The target was a DUF1428 domain-containing protein from Rhodobacterales.

Target sequence: MSYFQIAIIPVPTAQKEAYLRVSTGMAPFFKEFGALQVFEGWGAFVPPGEVTSLPMAVQLGPDETVVTSFIEWPDMASAEACMTAMETDERIAALGDMPFDGKRMIFGTFETLLKA

Starting antibody Fv, numbered sequentially along each chain: VH: QVQLVESGGGVVRPGRSLRLSCAASGFTFSKRAMNWVRQAPGKGLEWVAYINAPGSKKYYRDSVKGRFTISRDDSKNTLYLQMNSLRTEDTAVYYCARAWARSGVLPGSLIAIDVWGLGTTVTVSS VL: DIVMTQSPLSLSVTPGEPASISCRSSQSLRLFLTESGLDWYLQKPGHSPQLLIYLGSKRFSGVPDRFSGSGSGTEYTLKISRVEAEDVGVYYCMQRYEAPITFGQGTKLEIK

Predicted starting complex, target first:
């Protein structure tokens, strides 16, 4: 049974191209460590909500877009090995800082219960 | 060889200003986030400020906010710390410190400091 | 801010004997399965700090294997299996789980 990580990220709307550039550079690295799938999604219709919502969860600002990142892994050890390698890999260092506020990013790692 | 060399320290009276410089060599400076960390005489290490690789995000410890400004000039491979309204409690050795350039995709995580400079001494006394 | 508390603050060790330094955080520093946002530094007398251990337990390049880090959550330990004269200095734990970055008070290691 696989695992997957989901991140919800408030990205400045003006930084869409910068986000895509960094994500495009990151994806082969995730695949090298065994990622089964990598999706990056730019908010198309994300309801503002009343009690809670994705925008509320990340304290979305007026000039920001909700972005989702999804990475499927065969096991948790592969995900951790990738995370460790990211701290020291020169290819990742070459991408520079991410074009968003990491403090407001939320994420979780889940055991896959159903994949259809 | 990776090297960080600080300069600009000195002895000044309270209320005055100093500008610290850090000359970087042996790596691609423009792709690395940078920090200033200080150490008061006989005391432990204290983080002061951070600047990301593009120079668009800057963070400061509360006690220096509004008084200190971190900046970088990638064309000169130099990190700066402008210190205004200096106080006696700012007396310390100031270290330039390189962070690994990874921006965390994980919430709250920061980057280890992998290279430290030689330090420059700032003394604020009346 | 995350408070980092080291113990002991001073340690005197006979050469060749082991040493152990503890670091406690005011909240969990755990990042994932086995890794934590906790690094260890050594500052030798008259020198700037140098990185020894990162992510709680990973040895930095060039660091002798007599140095090891362990722990998770709020409790971390740096061990030196056999202390040598060159190990003299002040050891700091540092959390980089979240800003602001904070350090422990330091543990001074001396040879007896």
């Amino acid at each position: 049974m696989s695992y997957f990580q989901i991140a919800i990220i408030p990205v400045p709307t003006a930084q869409k191209e910068a986000y895509l550039r960094v994500s495009t550079g990151m994806a082969p690295f995730f695949k090298e460590f065994g990622a089964l799938q990598v999706f990056e999604g730019w908010g198309a219709f994300v309801p503002p909500g009343e009690v809670t919502s994705l925008p509320m969860a990340v304290q979305l600002g007026p000039d920001e877009t909700v972005v989702t990142s999804f990475i499927e892994w065969p096991d948790m050890a592969s995900a951790e090995a990738c995370m460790t390698a990211m701290e020291t890999d020169e290819r990742i260092a070459a991408l520079g800082d991410m074009p968003f506020d990491g403090k407001r990013m939320i994420f979780g790692t889940f055991e896959t219960l159903l994949k259809a | 060889q990776v090297q960080l060399v600080e300069s600009g320290g000195g002895v000044v009276r309270p209320g005055r200003s100093l500008r610290l410089s850090c000359a970087a060599s042996g790596f691609t400076f423009s792709k690395r986030a940078m920090n200033w960390v200080r150490q008061a005489p006989g005391k432990g290490l204290e983080w002061v400020a951070y600047i990301n690789a593009p120079g668009s995000k800057k963070y400061y410890r509360d006690s220096v906010k509004g008084r200190f400004t971190i900046s970088r000039d990638d064309s000169k491979n130099t990190l700066y710390l402008q210190m205004n309204s200096l106080r006696t409690e700012d007396t310390a050795v100031y270290y330039c410190a390189r962070a690994w350039a990874r921006s965390g995709v994980l919430p709250g995580s920061l980057i280890a400091i992998d290279v430290w400079g030689l330090g420059t001494t700032v003394t604020v006394s009346s | 801010d995350i408070v980092m508390t080291q113990s002991p603050l001073s340690l005197s060790v006979t050469p060749g004997e082991p040493a152990s330094i503890s670091c406690r955080s005011s909240q969990s520093l755990r990042l994932f399965l086995t890794e934590s946002g906790l690094d260890w530094y050594l500052q030798k007398p008259g020198h700037s700090p140098q990185l020894l251990i990162y992510l709680g337990s990973k040895r930095f390049s060039g660091v002798p294997d007599r140095f090891s880090g362990s722990g998770s959550g709020t409790e971390y330990t740096l061990k030196i299996s056999r202390v040598e004269a060159e190990d003299v200095g002040v050891y700091y734990c540092m959390q980089r789980y979240e800003a602001p970055i904070t350090f422990g008070q330091g543990t001074k290691l001396e040879i007896k």

All structures and effects on binding described here came from computation, not from experiment.

## Trial 1: Light-chain Thr34

Swapping light-chain Thr34 to Asn was predicted to weaken binding. In CDR-L1, the threonine had rested against target Glu80 and hydrogen-bonded to it through both backbone and side chain. The asparagine could not be placed reliably, so it is only an inference that it disturbed this fit.

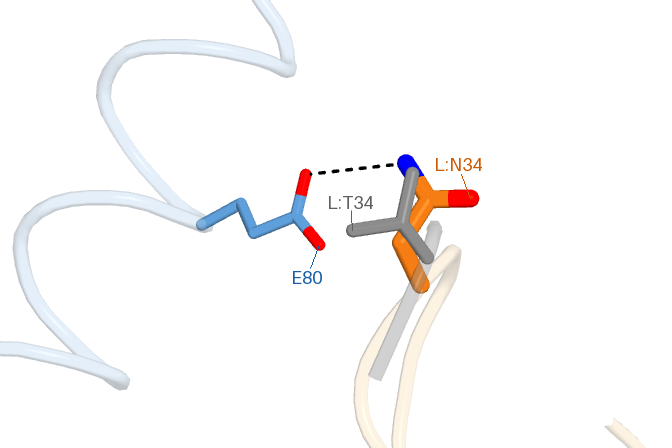
Light-chain Thr34 to Asn, with the old side chain in gray, the new one in orange and target Glu80 in blue. Each close-up shows one of several predicted models, with close polar atoms joined by dashes; some don't hold up in repeat predictions, and the text doesn't count them.

## Trial 2: Heavy-chain Trp100

Heavy-chain Trp100 to Ser, in CDR-H3, came out ahead in the prediction and was kept. The tryptophan had lain against target Glu87 and Thr88, bonding to the Glu87 backbone, whereas serine hydrogen-bonded to the Glu87 side chain. Neighboring heavy-chain Ala101 gained a backbone hydrogen bond with Glu87 and contact with Thr88. The smaller residue probably let the loop settle closer, outweighing contacts lost elsewhere with target Ile92 and Asp97.

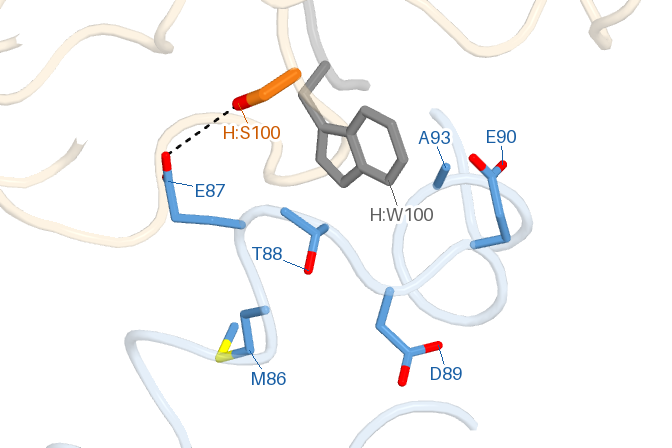
Heavy-chain Trp100 to Ser, near target Glu87 and Thr88.

## Trial 3: Heavy-chain Val105 and light-chain Phe32

Pairing heavy-chain Val105 to Trp with light-chain Phe32 to Val gave a much poorer predicted binder. In CDR-H3, tryptophan kept the contact with target Met86 and added Met26 and Phe30. In CDR-L1, phenylalanine had covered target Met76, Glu80, Met83 and Thr109, but valine reached only Phe107, and light-chain Thr34 and Glu35 lost their backbone bonds to Glu80. Removing the ring may have unseated that loop, although neither swap was tested alone.

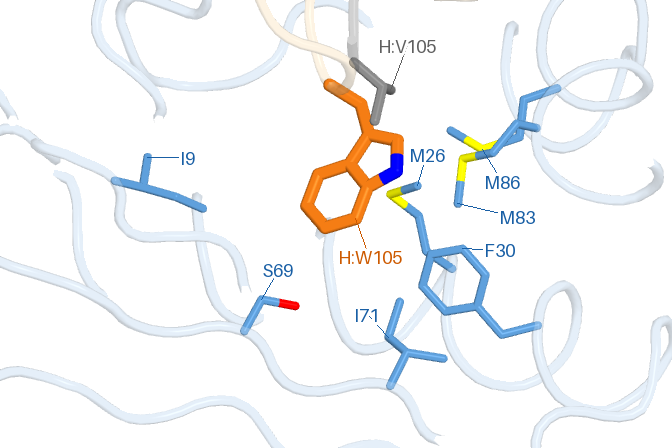
Heavy-chain Val105 to Trp, near target Met26, Phe30 and Met86.

## Trial 4: Heavy-chain Ala101

The predicted effect of heavy-chain Ala101 to Ser was negative. This CDR-H3 alanine had bonded to the backbone of target Glu87 and nestled against Thr88 and Ala93, while serine only grazed Met86 and Glu87. A hydroxyl seemed ill suited to the methyl group's niche, and hydrogen bonds gained elsewhere did not compensate.

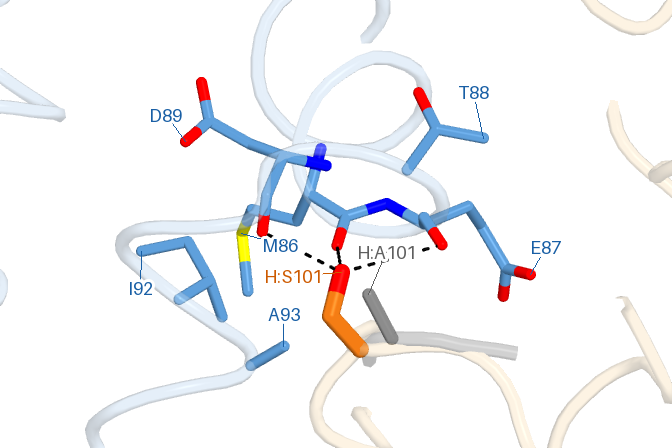
Heavy-chain Ala101 to Ser, near target Glu87, Thr88 and Ala93.

## Trial 5: Light-chain Glu35

Predicted binding was stronger with light-chain Glu35 to Leu, and the swap joined the best design so far. The CDR-L1 glutamate had hydrogen-bonded to target Thr84 and, through its backbone, to Glu80, but had also placed its negative charge beside Glu80. Leucine gave up those bonds and fitted against target Glu80 and Met83. Relief of repulsion, together with nonpolar contact, probably more than repaid the loss.

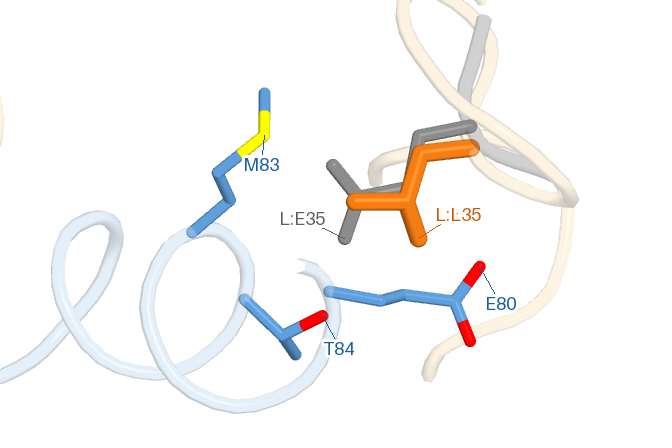
Light-chain Glu35 to Leu, near target Glu80, Met83 and Thr84.

## Trial 6: Light-chain Arg96

Light-chain Arg96 to Glu, in CDR-L3, came out far behind in the prediction. Arginine had formed a salt bridge with target Glu87, so the swap replaced an attractive pair with neighboring negative charges, the likely cause of the drop. Light-chain Thr34 also lost its backbone bond to target Glu80.

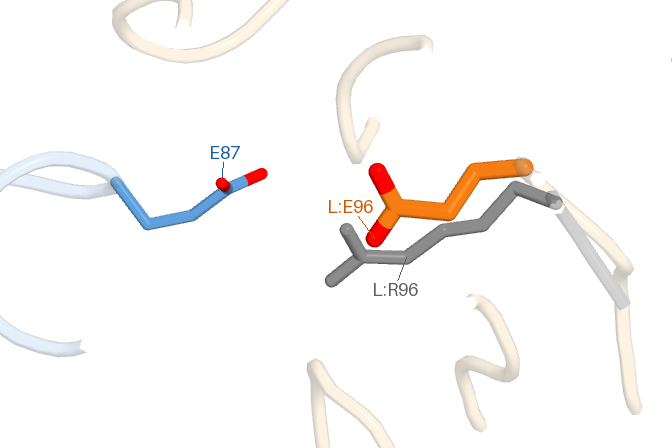
Light-chain Arg96 to Glu, beside target Glu87.

## Trial 7: Heavy-chain Tyr59

Heavy-chain Tyr59 to Arg left predicted binding about the same, and the tyrosine stayed. It had only brushed target Lys103 from CDR-H2, and arginine found no lasting partner. The position appeared too peripheral for the added charge to matter.

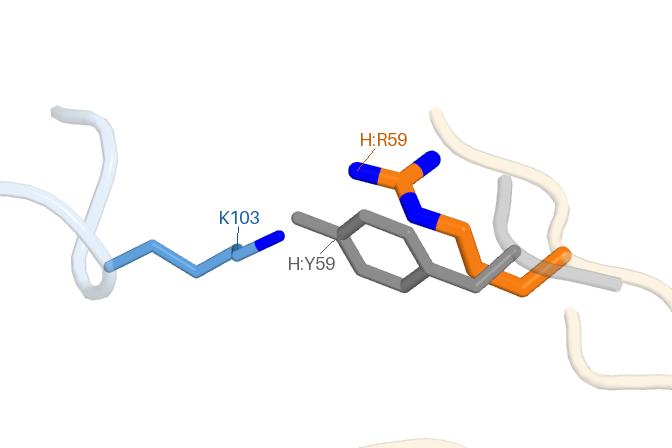
Heavy-chain Tyr59 to Arg, near target Lys103.

## Trial 8: Heavy-chain Pro54

Heavy-chain Pro54 to Ser, also in CDR-H2, was predicted to strengthen binding and was carried forward. Proline had simply leaned on target Asp97, whereas serine hydrogen-bonded to it through both backbone and side chain. Proline has neither a backbone NH nor a hydroxyl, so supplying these donors to a carboxylate plausibly explained the gain.

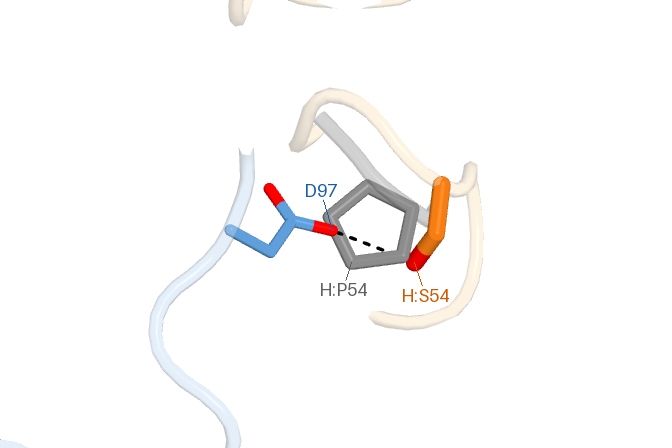
Heavy-chain Pro54 to Ser, beside target Asp97.

## Trial 9: Heavy-chain Ala101 and Pro107

With heavy-chain Ala101 to Tyr and Pro107 to Asn together in CDR-H3, predicted binding was weaker. Tyrosine kept alanine's contacts, spread onto target Asp89 and hydrogen-bonded to Glu90, but heavy-chain Arg32 lost its salt bridge to that glutamate. Asparagine retained proline's contact with target Phe107 but not with Met105. Either loss could have mattered, and a new salt bridge from heavy-chain Lys57 to target Asp101 did not rescue the pair.

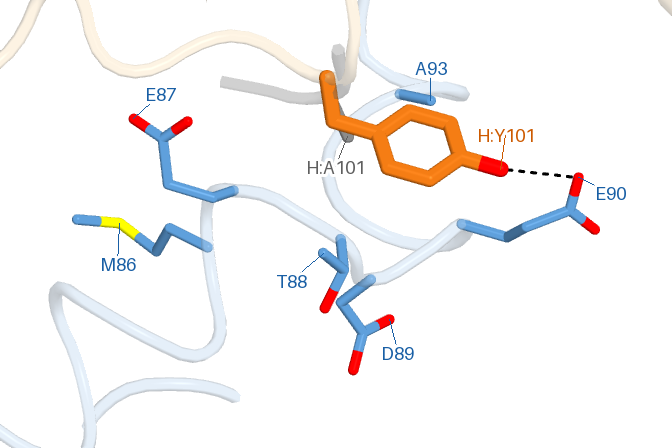
Heavy-chain Ala101 to Tyr, near target Glu87, Thr88, Asp89, Glu90 and Ala93.

## Trial 10: Heavy-chain Arg102

Heavy-chain Arg102 to Gly made a poorer predicted binder. The CDR-H3 arginine had only skimmed target Met86, Glu87 and Ile92, and glycine kept just a faint contact with Met86. The cost may have been indirect: heavy-chain Arg32 lost its salt bridge to target Glu90, heavy-chain Val105 left target Met86, and the bond from heavy-chain Ser100 moved from the side chain of target Glu87 to its backbone.

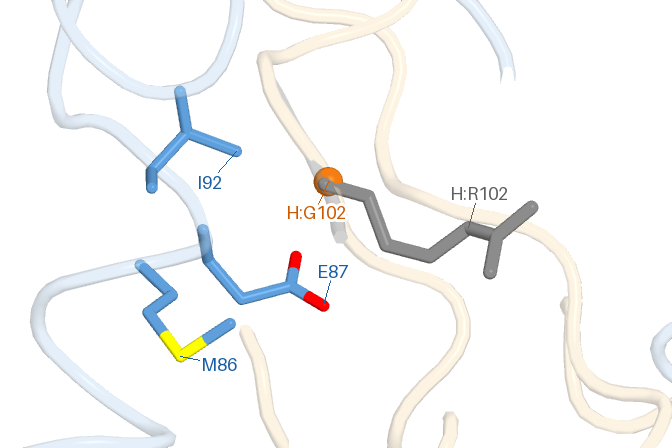
Heavy-chain Arg102 to Gly, near target Met86, Glu87 and Ile92.

## Trial 11: Heavy-chain Arg102 again

The predicted effect of heavy-chain Arg102 to Tyr was neutral, so the swap was not kept. Tyrosine traded arginine's glancing contacts for packing against target Met98, and light-chain Tyr54 gained contact with target Thr84. The contacts did not explain why this brought no benefit.

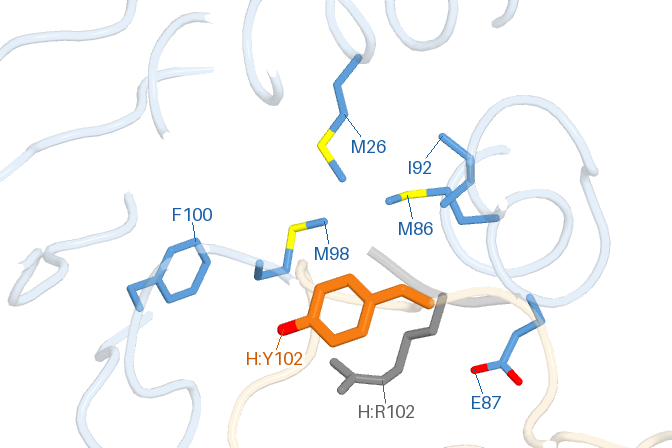
Heavy-chain Arg102 to Tyr, near target Met86, Ile92 and Met98.

## Trial 12: Heavy-chain Arg102 and Ile111

Heavy-chain Arg102 to Gly combined with heavy-chain Ile111 to Gly came out ahead in the prediction, and both entered the best design so far. Gly102 now formed a backbone-to-backbone hydrogen bond with target Glu87. Gly111 lightly touched that residue, where isoleucine had made no steady target contact. Nearby packing shifted, with gains at target Gln5, Met26 and Glu87 and losses at Met76, Thr84 and Ala93.

Gly102 alone had been unfavorable in the same background, so the outcome depended on the second swap. Removing the isoleucine perhaps gave CDR-H3 room to rearrange, but Gly111 was never tested alone.

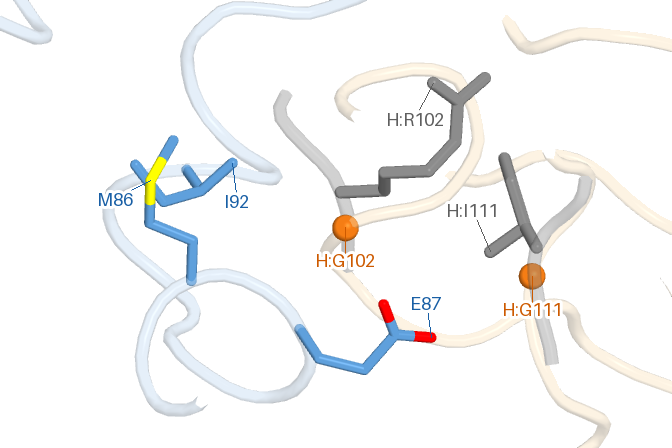
Heavy-chain Arg102 to Gly and Ile111 to Gly, near target Met86, Glu87 and Ile92.

## Trial 13: Heavy-chain Ala101 again

Heavy-chain Ala101 to Pro came out about level in the prediction, and alanine was retained. Proline, lacking an NH, lost the backbone bond to target Glu87 but lay against Glu87 through Glu90 and Ala93. Broader nonpolar contact may have offset the missing bond, which would fit the poorer result with serine, where both bond and packing were lost.

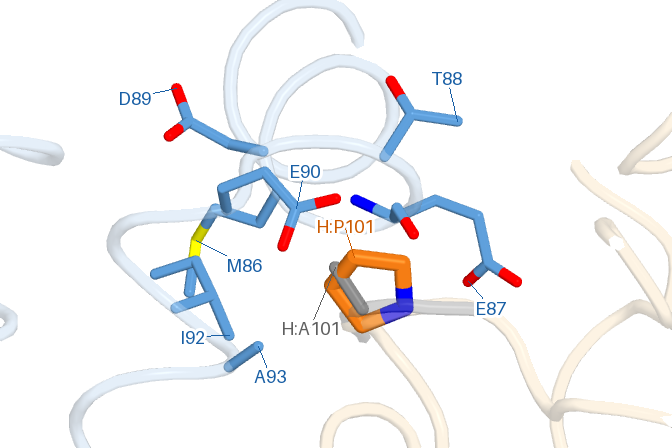
Heavy-chain Ala101 to Pro, near target Glu87, Thr88, Asp89, Glu90 and Ala93.

## Trial 14: Light-chain Tyr54

Predicted binding was essentially unchanged by light-chain Tyr54 to Val, a framework swap that was not adopted. Tyrosine had touched target Glu87 and Thr88, while valine reached only Glu87. Contacts gained by other binder residues with target Thr84, Asp89 and Ala93 may have balanced the loss.

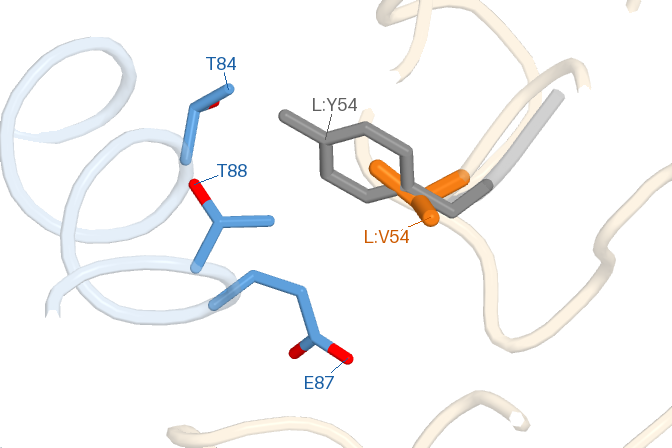
Light-chain Tyr54 to Val, near target Thr84, Glu87 and Thr88.

## What the predictions favored

The best design overall came from trial 12 and was a far better predicted binder than the start. It carried heavy-chain Pro54 to Ser, Trp100 to Ser, Arg102 to Gly and Ile111 to Gly, plus light-chain Glu35 to Leu.

Its sequence: VH: QVQLVESGGGVVRPGRSLRLSCAASGFTFSKRAMNWVRQAPGKGLEWVAYINASGSKKYYRDSVKGRFTISRDDSKNTLYLQMNSLRTEDTAVYYCARASAGSGVLPGSLGAIDVWGLGTTVTVSS VL: DIVMTQSPLSLSVTPGEPASISCRSSQSLRLFLTLSGLDWYLQKPGHSPQLLIYLGSKRFSGVPDRFSGSGSGTEYTLKISRVEAEDVGVYYCMQRYEAPITFGQGTKLEIK

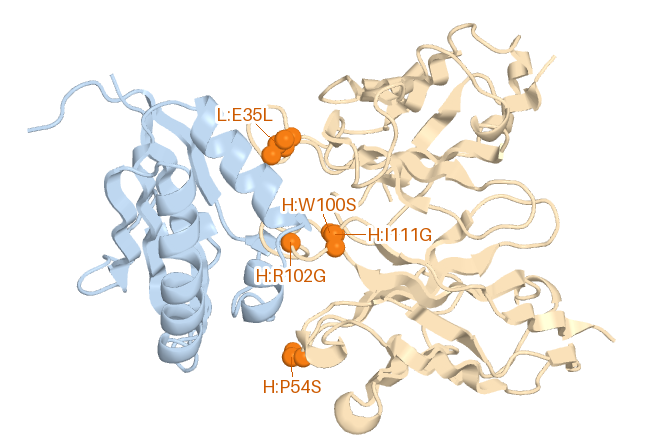
The final complex, with the target in pale blue, the binder in pale orange and side chains that differ from the start as orange spheres.

The predictions favored meeting the target's acidic residues with hydrogen-bond donors and positive charges. Target Glu87 paired with light-chain Arg96 and heavy-chain Ser100, target Glu80 with light-chain Thr34, target Glu90 with heavy-chain Arg32, and target Asp97 with heavy-chain Asn52, Ala53 and Ser54.

In heavy-chain CDR-H3, they favored small residues: serine at 100, nonpolar alanine or proline at 101, and glycine at 102 only alongside glycine at 111. Hydrophobic side chains covered the target's methionine-rich surface, notably light-chain Phe32, Leu33 and Leu35 and heavy-chain Val105, Leu106 and Pro107.

The predictions argued against acidic residues at light-chain 35 and especially 96, asparagine at light-chain 34, tryptophan at heavy-chain 100 and serine at heavy-chain 101. Replacing light-chain Phe32 or heavy-chain Pro107 also looked risky, although that evidence came only from paired swaps.